# Side-chain edits in a nanobody designed against a Streptomyces acyl carrier protein

The target was an acyl carrier protein from Streptomyces, a type of small protein that holds growing acyl chains during fatty acid or polyketide synthesis. Its site was a mostly helical surface, rich in acidic side chains with nonpolar patches between them.

Target sequence: MSQDQIFQTLKEVFVDVVPEVEIDRITLQDSMRDLGANSIDRAEIITETMEQLDIALPMVSFAEARNIGDIVAVLAGEGA

Starting nanobody sequence: QVQLQESGGGLVQPGGSLRLSCAASGYTSLAGTDNWVRQAPGEGREWVSGIRLIFGRTWYADSVKGRFTIARDNVKNTLYLLMDSLKSDDTAVYYCARDKFRRRPPGEYEYWGQGTQVTVSS

Computed backbone of the complex, before any changes:
Amino acid sequence: MSQDQIFQTLKEVFVDVVPEVEIDRITLQDSMRDLGANSIDRAEIITETMEQLDIALPMVSFAEARNIGDIVAVLAGEGA
Amino acid sequence: QVQLQESGGGLVQPGGSLRLSCAASGYTSLAGTDNWVRQAPGEGREWVSGIRLIFGRTWYADSVKGRFTIARDNVKNTLYLLMDSLKSDDTAVYYCARDKFRRRPPGEYEYWGQGTQVTVSS
């Protein structure tokens, strides 16, 4: 699964959870916090995105992710 | 395949209340949303409310906020819409629909029920 496909799914979940943000504003360089997502929102977005993509990773896999690009890379199996 | 079946529609007077139900059967994913969509005679489909299956986050159209409540019984696999303070403008066929995302054009949702008529008339 490409990072572009993962990024698109994550963005659609994100704007469901944080409706104040327009999907076209979201970039790989943005942090979820700076876009207005709290820690509960972050967990919801990552968990929902994983379930929709049929990806199973523990949440600790995302502990070092600083921005959306890092999260997408972890989901794609290309991150640390 | 998910199968959806609405019930609970009927005739009520303005200011009245109704509870709609939507029973789901068949394959159910852990992810996605359940939604209520309505269609008045001669009009397009209007999204009313949605709920996230995993986390239970809810959303409402401005036209129904404060009057309608969406809820889900996970044991019965049943979606509800509690409608209070009904107005004539709420007259429509109400559908339940399931999709991965709430923010889709109505009509593009993946699974639909057959609809239940709600009529608000004096």
């Amino acid at each position: 699964m490409s990072q572009d496909q993962i990024f698109q799914t994550l963005k659609e979940v994100f704007v469901d959870v944080v409706p104040e943000v327009e999907i076209d504003r979201i970039t790989l360089q943005d942090s979820m916090r700076d876009l207005g997502a709290n820690s509960i929102d972050r967990a919801e977005i990552i968990t929902e995105t994983m379930e929709q993509l049929d990806i199973a990773l523990p949440m600790v896999s995302f502990a070092e992710a600083r921005n959306i690009g890092d999260i997408v890379a972890v989901l794609a199996g290309e991150g640390a | 395949q998910v199968q959806l079946q609405e019930s609970g529609g009927g005739l009520v007077q303005p200011g009245g209340s109704l509870r709609l139900s939507c029973a789901a059967s068949g394959y159910t994913s852990l992810a996605g949303t359940d939604n209520w969509v309505r269609q008045a005679p001669g009009e397009g489909r209007e999204w009313v409310s949605g709920i996230r299956l995993i986390f239970g986050r809810t959303w409402y159209a401005d036209s129904v906020k404060g009057r309608f409540t969406i809820a889900r019984d996970n044991v019965k696999n049943t979606l509800y819409l509690l409608m209070d303070s009904l107005k004539s403008d709420d007259t429509a066929v109400y559908y339940c629909a399931r999709d991965k995302f709430r923010r889709r054009p109505p009509g593009e949702y993946e699974y639909w029920g057959q609809g239940t008529q709600v009529t608000v008339s004096s």

Residues are numbered sequentially along each chain rather than by an antibody scheme. All structures and outcomes were computed, and none was measured in an experiment.

In the starting model, the binder's CDR1 loop lay against target Glu48, Glu51 and Gln52. CDR2 formed salt bridges with target Asp16, Asp41, Glu44 and Glu48, while CDR3 met target Glu12, Val13, Val15, Asp16 and Gln52. Each trial edited the best design so far and was compared with it.

1. With phenylalanine 55 to arginine and arginine 57 to tyrosine introduced, the binder's predicted affinity fell sharply. In CDR2, Phe55 had rested on target Glu44 and Thr47, while Arg57 had formed salt bridges with target Asp41 and Glu44 and a hydrogen bond to the Val17 backbone. The variant could not be placed reliably, which suggested that the ring and the charge could not simply trade places.

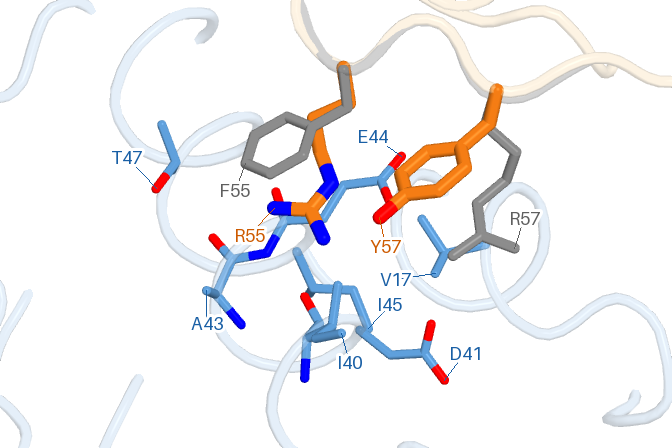
Phenylalanine 55 to arginine and arginine 57 to tyrosine, overlaid on the earlier pose, with old side chains gray, new ones orange, and target residues including Asp41, Glu44 and Thr47 blue. Dashes in these pictures mark polar contacts in a single prediction; some don't hold up in repeat predictions, and the text doesn't count them.

2. The predicted affinity of the variant with arginine 57 to isoleucine and lysine 100 to glycine, set against the starting design, came out far behind. Isoleucine could not replace the charge that Arg57 had offered target Asp41 and Glu44. In CDR3, glycine removed the side chain of a residue that had leaned on target Gln52. No dependable model of the complex emerged, and either loss might have been responsible.

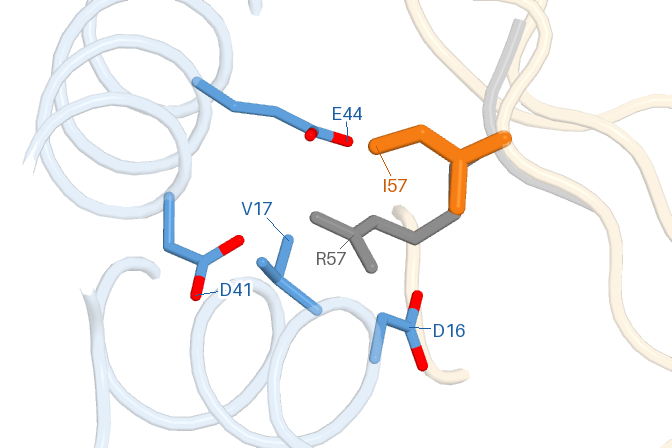
Arginine 57 to isoleucine, overlaid on the earlier pose near target Val17, Asp41 and Glu44.

3. For predicted binding, arginine 57 to tyrosine with arginine 103 to phenylalanine was very harmful. Arg103 in CDR3 had touched target Val15 and hydrogen-bonded to its backbone, a bond that a phenyl ring cannot make. The variant's placement was uncertain, but exchanging positive side chains for neutral rings probably suited this acidic surface poorly. The starting design was kept.

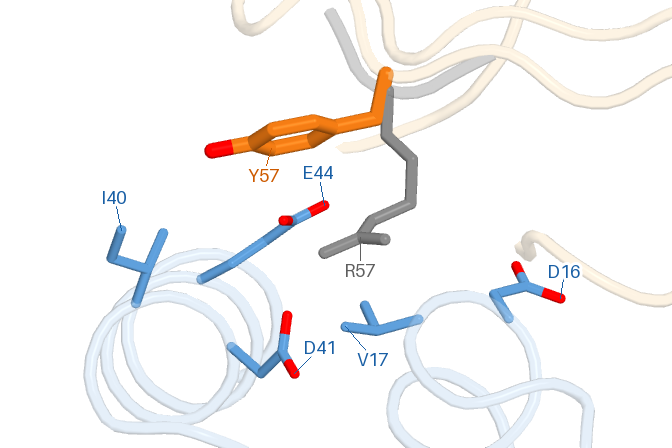
Arginine 57 to tyrosine, overlaid on the earlier pose near target Val17, Asp41 and Glu44.

4. This trial combined alanine 31 to lysine with arginine 103 to lysine. Relative to the starting design, predicted affinity was raised. In CDR1, Ala31 had touched target Glu51 and Gln52; the longer lysine kept the Glu51 contact and reached target Asp54 for a salt bridge. Binder residue 103 moved from target Val15 to Asp16 and Pro19, its backbone bonding to Asp16. Binder Arg52 also switched a salt bridge from target Glu48 to Glu44, so the gain had no single clear source. Both edits were carried forward.

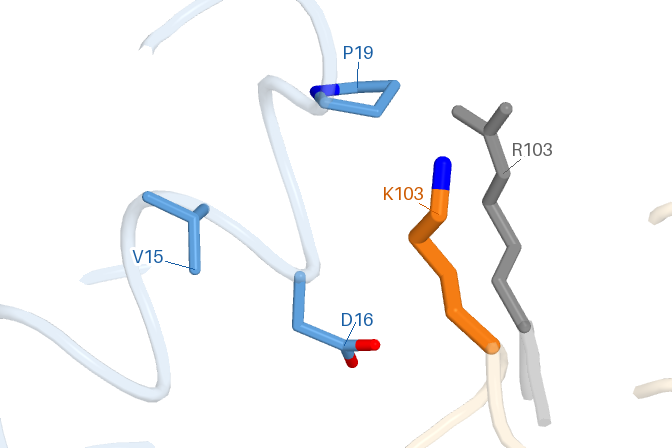
Arginine 103 to lysine near target Val15, Asp16 and Pro19, with the old binder overlaid on the new pose.

5. The modelled grip of the variant with isoleucine 54 to leucine and tryptophan 59 to tyrosine neither tightened nor loosened appreciably. In CDR2, residue 54 left target Glu51 for Glu44 and Thr47. Trp59 had by now only grazed target Glu44, whereas tyrosine lay against Val17 and Pro19 and hydrogen-bonded to the Val17 backbone. Gains and losses across the interface may have cancelled, and neither edit was kept.

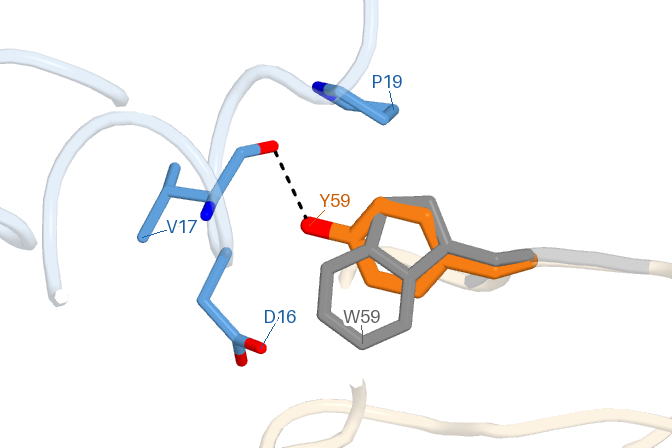
Tryptophan 59 to tyrosine near target Asp16, Val17 and Pro19, with the old binder overlaid on the new pose.

6. It seemed that isoleucine 54 to phenylalanine with lysine 103 to arginine left predicted affinity much higher. Binder Phe54 kept the contact with target Glu51 and added Thr47, plausibly because its broad ring covered more of the helix. The restored Arg103 retained the lysine's contacts with target Asp16 and Pro19 and added a hydrogen bond to the Asp16 backbone. Either edit could have contributed, and both were carried forward.

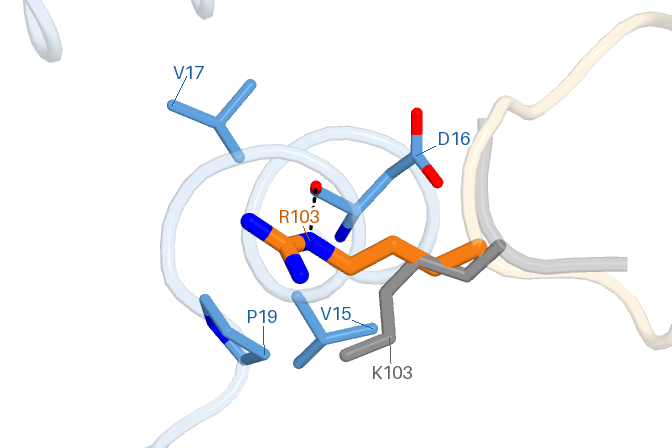
Lysine 103 to arginine beside target Val15, Asp16, Val17 and Pro19.

7. With lysine 31 to alanine and proline 106 to glycine introduced, predicted affinity fell steeply. Binder Lys31 had touched target Glu51 and Gln52 and paired with Asp54, a salt bridge unavailable to alanine. Pro106 had made no lasting contact with the target, but replacing a rigid proline with flexible glycine may have loosened CDR3. Without a trustworthy model of the complex, the cause remained open.

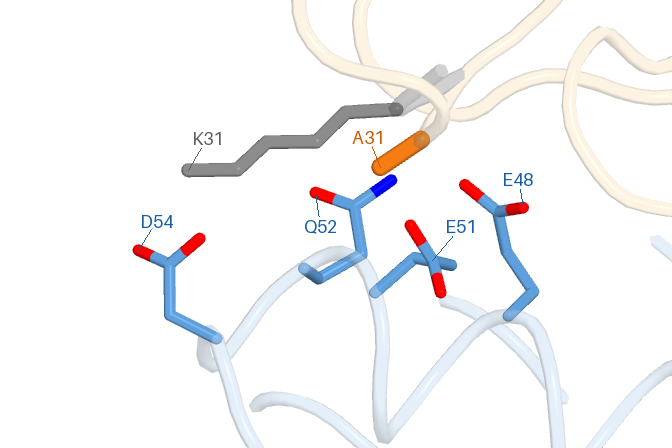
Lysine 31 to alanine, overlaid on the earlier pose near target Glu51, Gln52 and Asp54.

8. The computed affinity of the variant with leucine 30 to aspartate and glycine 32 to alanine came out far behind that of the best design so far. In CDR1, Leu30 had brushed target Glu48 and Glu51, and the Gly32 backbone had hydrogen-bonded to Glu48. The variant found no well-defined position. Aspartate may have been repelled by the glutamates, or the added methyl group may have disturbed the backbone's close approach.

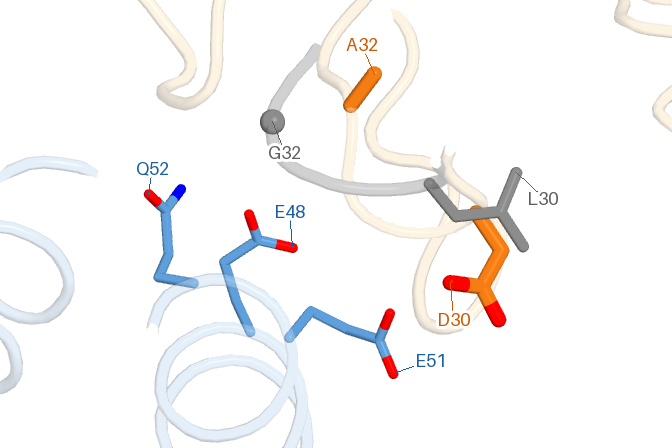
Leucine 30 to aspartate and glycine 32 to alanine, overlaid on the earlier pose near target Glu48, Glu51 and Gln52.

9. For predicted binding, lysine 31 to alanine with aspartate 99 to alanine was beneficial. Binder Ala31 still touched target Glu51 and Gln52, although the salt bridge to Asp54 was gone, and binder Arg52 gained packing against target Glu44. Residue 99 in CDR3 had no persistent target contact before or after, so the contacts explained little. Removing its negative charge may have eased repulsion or reshaped the loop. The contrast with trial 7, which shared the edit at 31, pointed to the importance of the accompanying CDR3 edit. Both alanines were carried forward.

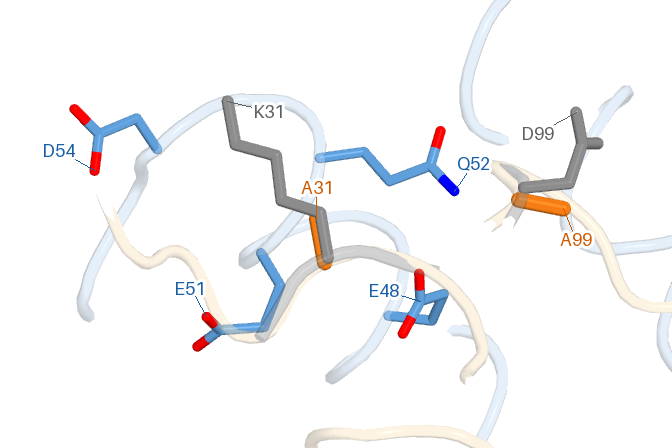
Lysine 31 to alanine and aspartate 99 to alanine, with target Glu48, Glu51, Gln52 and Asp54.

10. This trial paired leucine 30 to valine with phenylalanine 55 to arginine. Relative to the best design so far, predicted affinity was greatly lowered. Binder Leu30 had been peripheral, but Phe55 had by now settled on target Ile40, Ala43 and Glu44. That partly nonpolar patch probably suited a ring better than a charged group. This agreed with trial 1, although neither trial isolated the edit or gave a reliable structure.

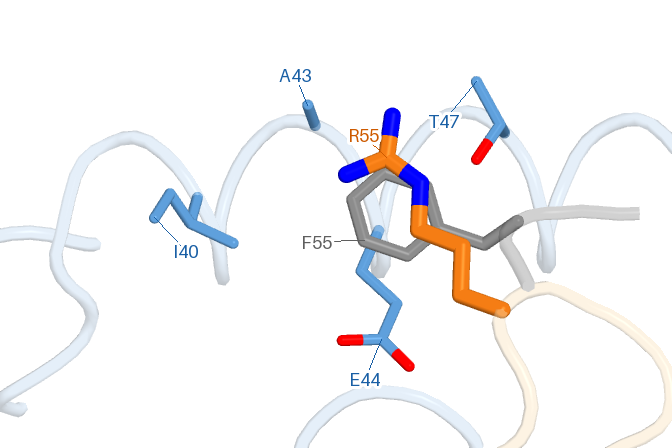
Phenylalanine 55 to arginine beside target Ile40, Ala43, Glu44 and Thr47.

11. The modelled grip of the variant with arginine 52 to serine and phenylalanine 54 to methionine loosened greatly. Binder Arg52 had formed salt bridges with target Asp16 and Glu44, linking separate stretches of the site, and Phe54 had covered target Thr47 and Glu51. Serine lacked the reach and charge for the first role, and flexible methionine may have filled the second less well. The new contacts could not be established.

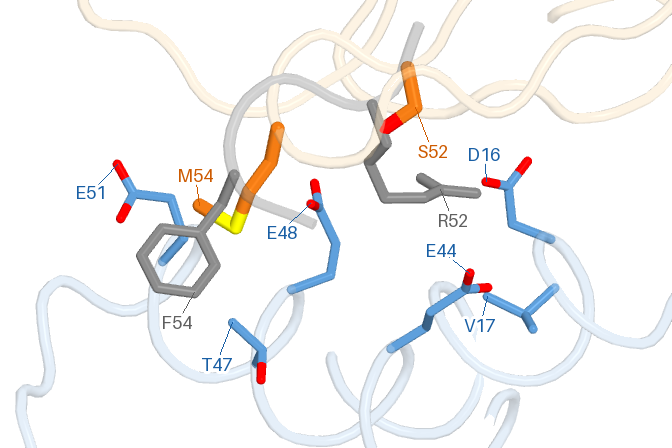
Arginine 52 to serine and phenylalanine 54 to methionine near target Asp16, Glu44, Thr47 and Glu51.

12. It appeared that phenylalanine 55 to glycine with phenylalanine 101 to isoleucine left predicted affinity much lower. Phe101 in CDR3 had nestled among target Glu12, Val13, Asp16 and Gln52, which a smaller, branched side chain might not span. Glycine at 55 left no side chain to cover target Ile40 and Ala43. Lost aromatic packing was a plausible cause, though no convincing complex was obtained.

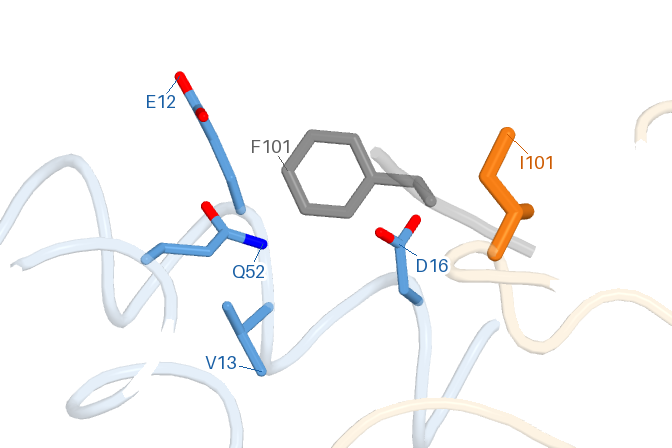
Phenylalanine 101 to isoleucine among target Glu12, Val13, Asp16 and Gln52.

13. With arginine 57 to tyrosine and arginine 103 to lysine introduced, expected affinity fell a long way. Binder Arg57 had paired with target Asp41 and Glu44, and Arg103 had bonded to the target's Asp16 backbone. The variant's orientation was unresolved. Lysine at 103 had been compatible with a gain in trial 4, whereas every variant lacking Arg57 fared badly, so the lost salt bridges were the stronger suspect.

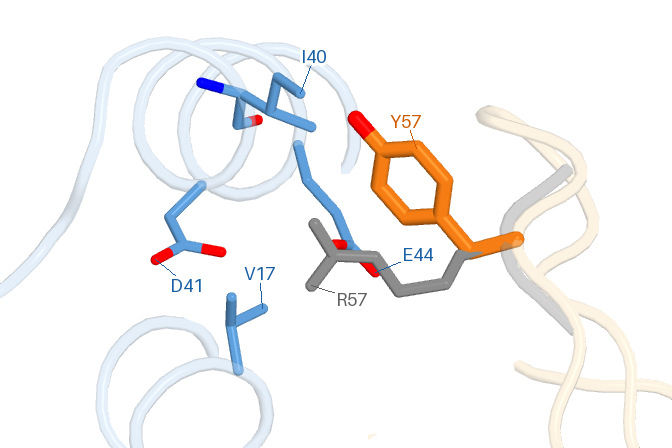
Arginine 57 to tyrosine, overlaid on the earlier pose near target Ile40, Asp41 and Glu44.

14. The predicted affinity of the variant with arginine 52 to valine and lysine 100 to leucine, set against the best design so far, came out far behind. Valine could not reproduce the salt bridges from Arg52 to target Asp16 and Glu44. Leucine might have preserved Lys100's packing against target Gln52, but the model was too uncertain to tell. Both edits removed positive charge, probably weakening attraction to the acidic site.

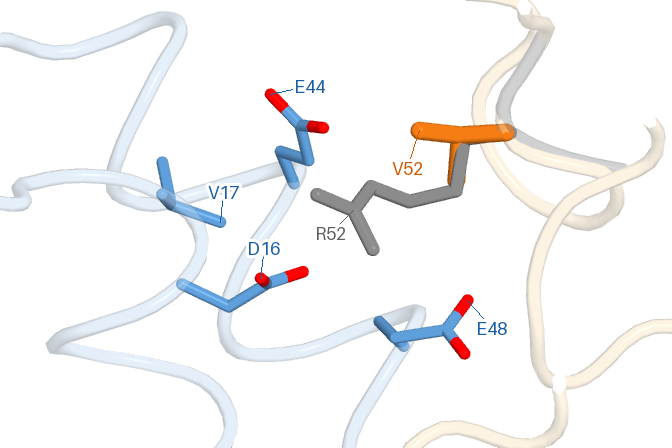
Arginine 52 to valine, overlaid on the earlier pose near target Asp16, Glu44 and Glu48.

15. For computed binding, leucine 30 to phenylalanine with lysine 100 to serine was very harmful. Binder Phe30 only skimmed target Glu48 and Glu51, as leucine had. Ser100 kept the backbone hydrogen bond to target Gln52 but lost the packing against it. Nearby, binder Arg103 lost its bond to the target's Asp16 backbone and its contact with Pro19. The long lysine may therefore have helped position CDR3, although an effect of Phe30 was not excluded.

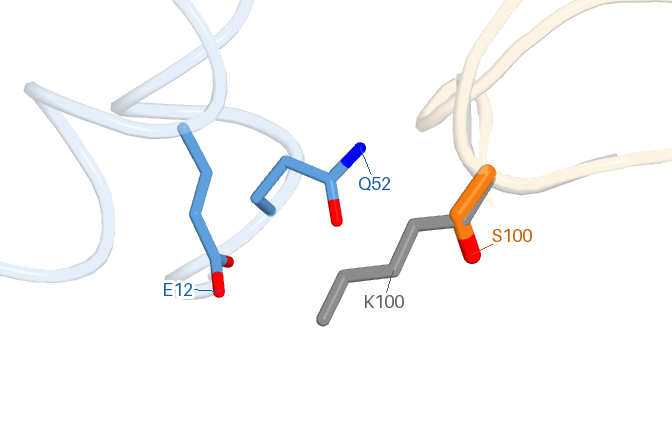
Lysine 100 to serine near target Glu12 and Gln52.

16. This trial joined arginine 52 to glycine with arginine 102 to asparagine. Relative to the best design so far, predicted affinity was lowered severely. Binder Arg102 had bonded to target Asp16 through its backbone, which asparagine could in principle also do, while glycine removed the side chain that paired with target Asp16 and Glu44. No firm placement emerged. The result matched the other replacements of Arg52, though the charge at 102 may also have mattered.

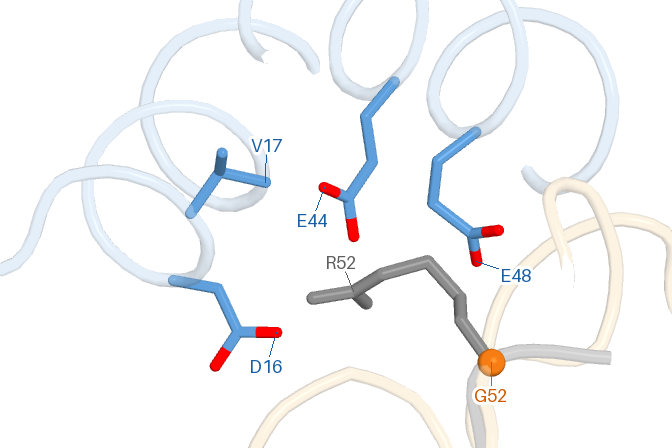
Arginine 52 to glycine, overlaid on the earlier pose near target Asp16, Glu44 and Glu48.

The best design overall came from trial 9. Its interface was modelled with confidence, and its predicted binding was far better than that of the start. Because positions 31 and 103 had reverted, its only net edits were isoleucine 54 to phenylalanine and aspartate 99 to alanine.

Final nanobody sequence: QVQLQESGGGLVQPGGSLRLSCAASGYTSLAGTDNWVRQAPGEGREWVSGIRLFFGRTWYADSVKGRFTIARDNVKNTLYLLMDSLKSDDTAVYYCARAKFRRRPPGEYEYWGQGTQVTVSS

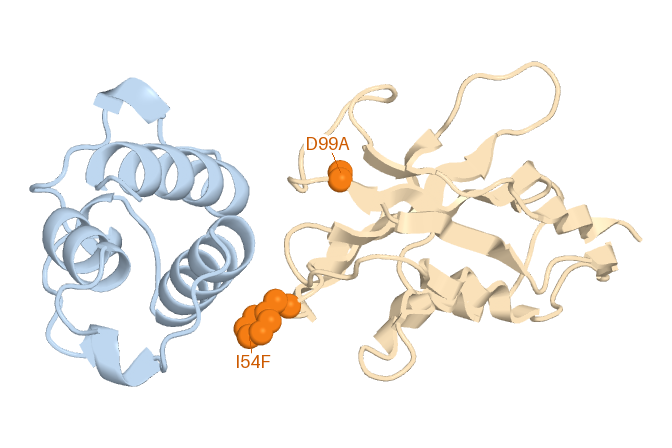
The final complex, with the target pale blue, the binder pale orange, and side chains that differ from the start as orange spheres.

Since the edits came in pairs, the preferences at single positions remained inferences. The predictions favored positive charge placed against the target's acids, especially binder Arg52 against target Asp16 and Glu44, and binder Arg57 against target Asp41 and Glu44. They also favored aromatic rings on the helices: binder Phe54 on target Thr47 and Glu51, Phe55 on target Ile40, Ala43 and Glu44, and Phe101 among target Glu12, Val13, Asp16 and Gln52. Long, basic side chains at binder positions 100 and 103 completed the interface at target Gln52, Asp16 and Pro19.

Around this core, the favored binder had small residues at 31 and 32, alanine at 99, arginine at 102 and proline at 106. The predictions argued against neutralizing the interface arginines, replacing the rings with smaller or charged groups, shortening Lys100, or adding an acid to CDR1 opposite the target's glutamates.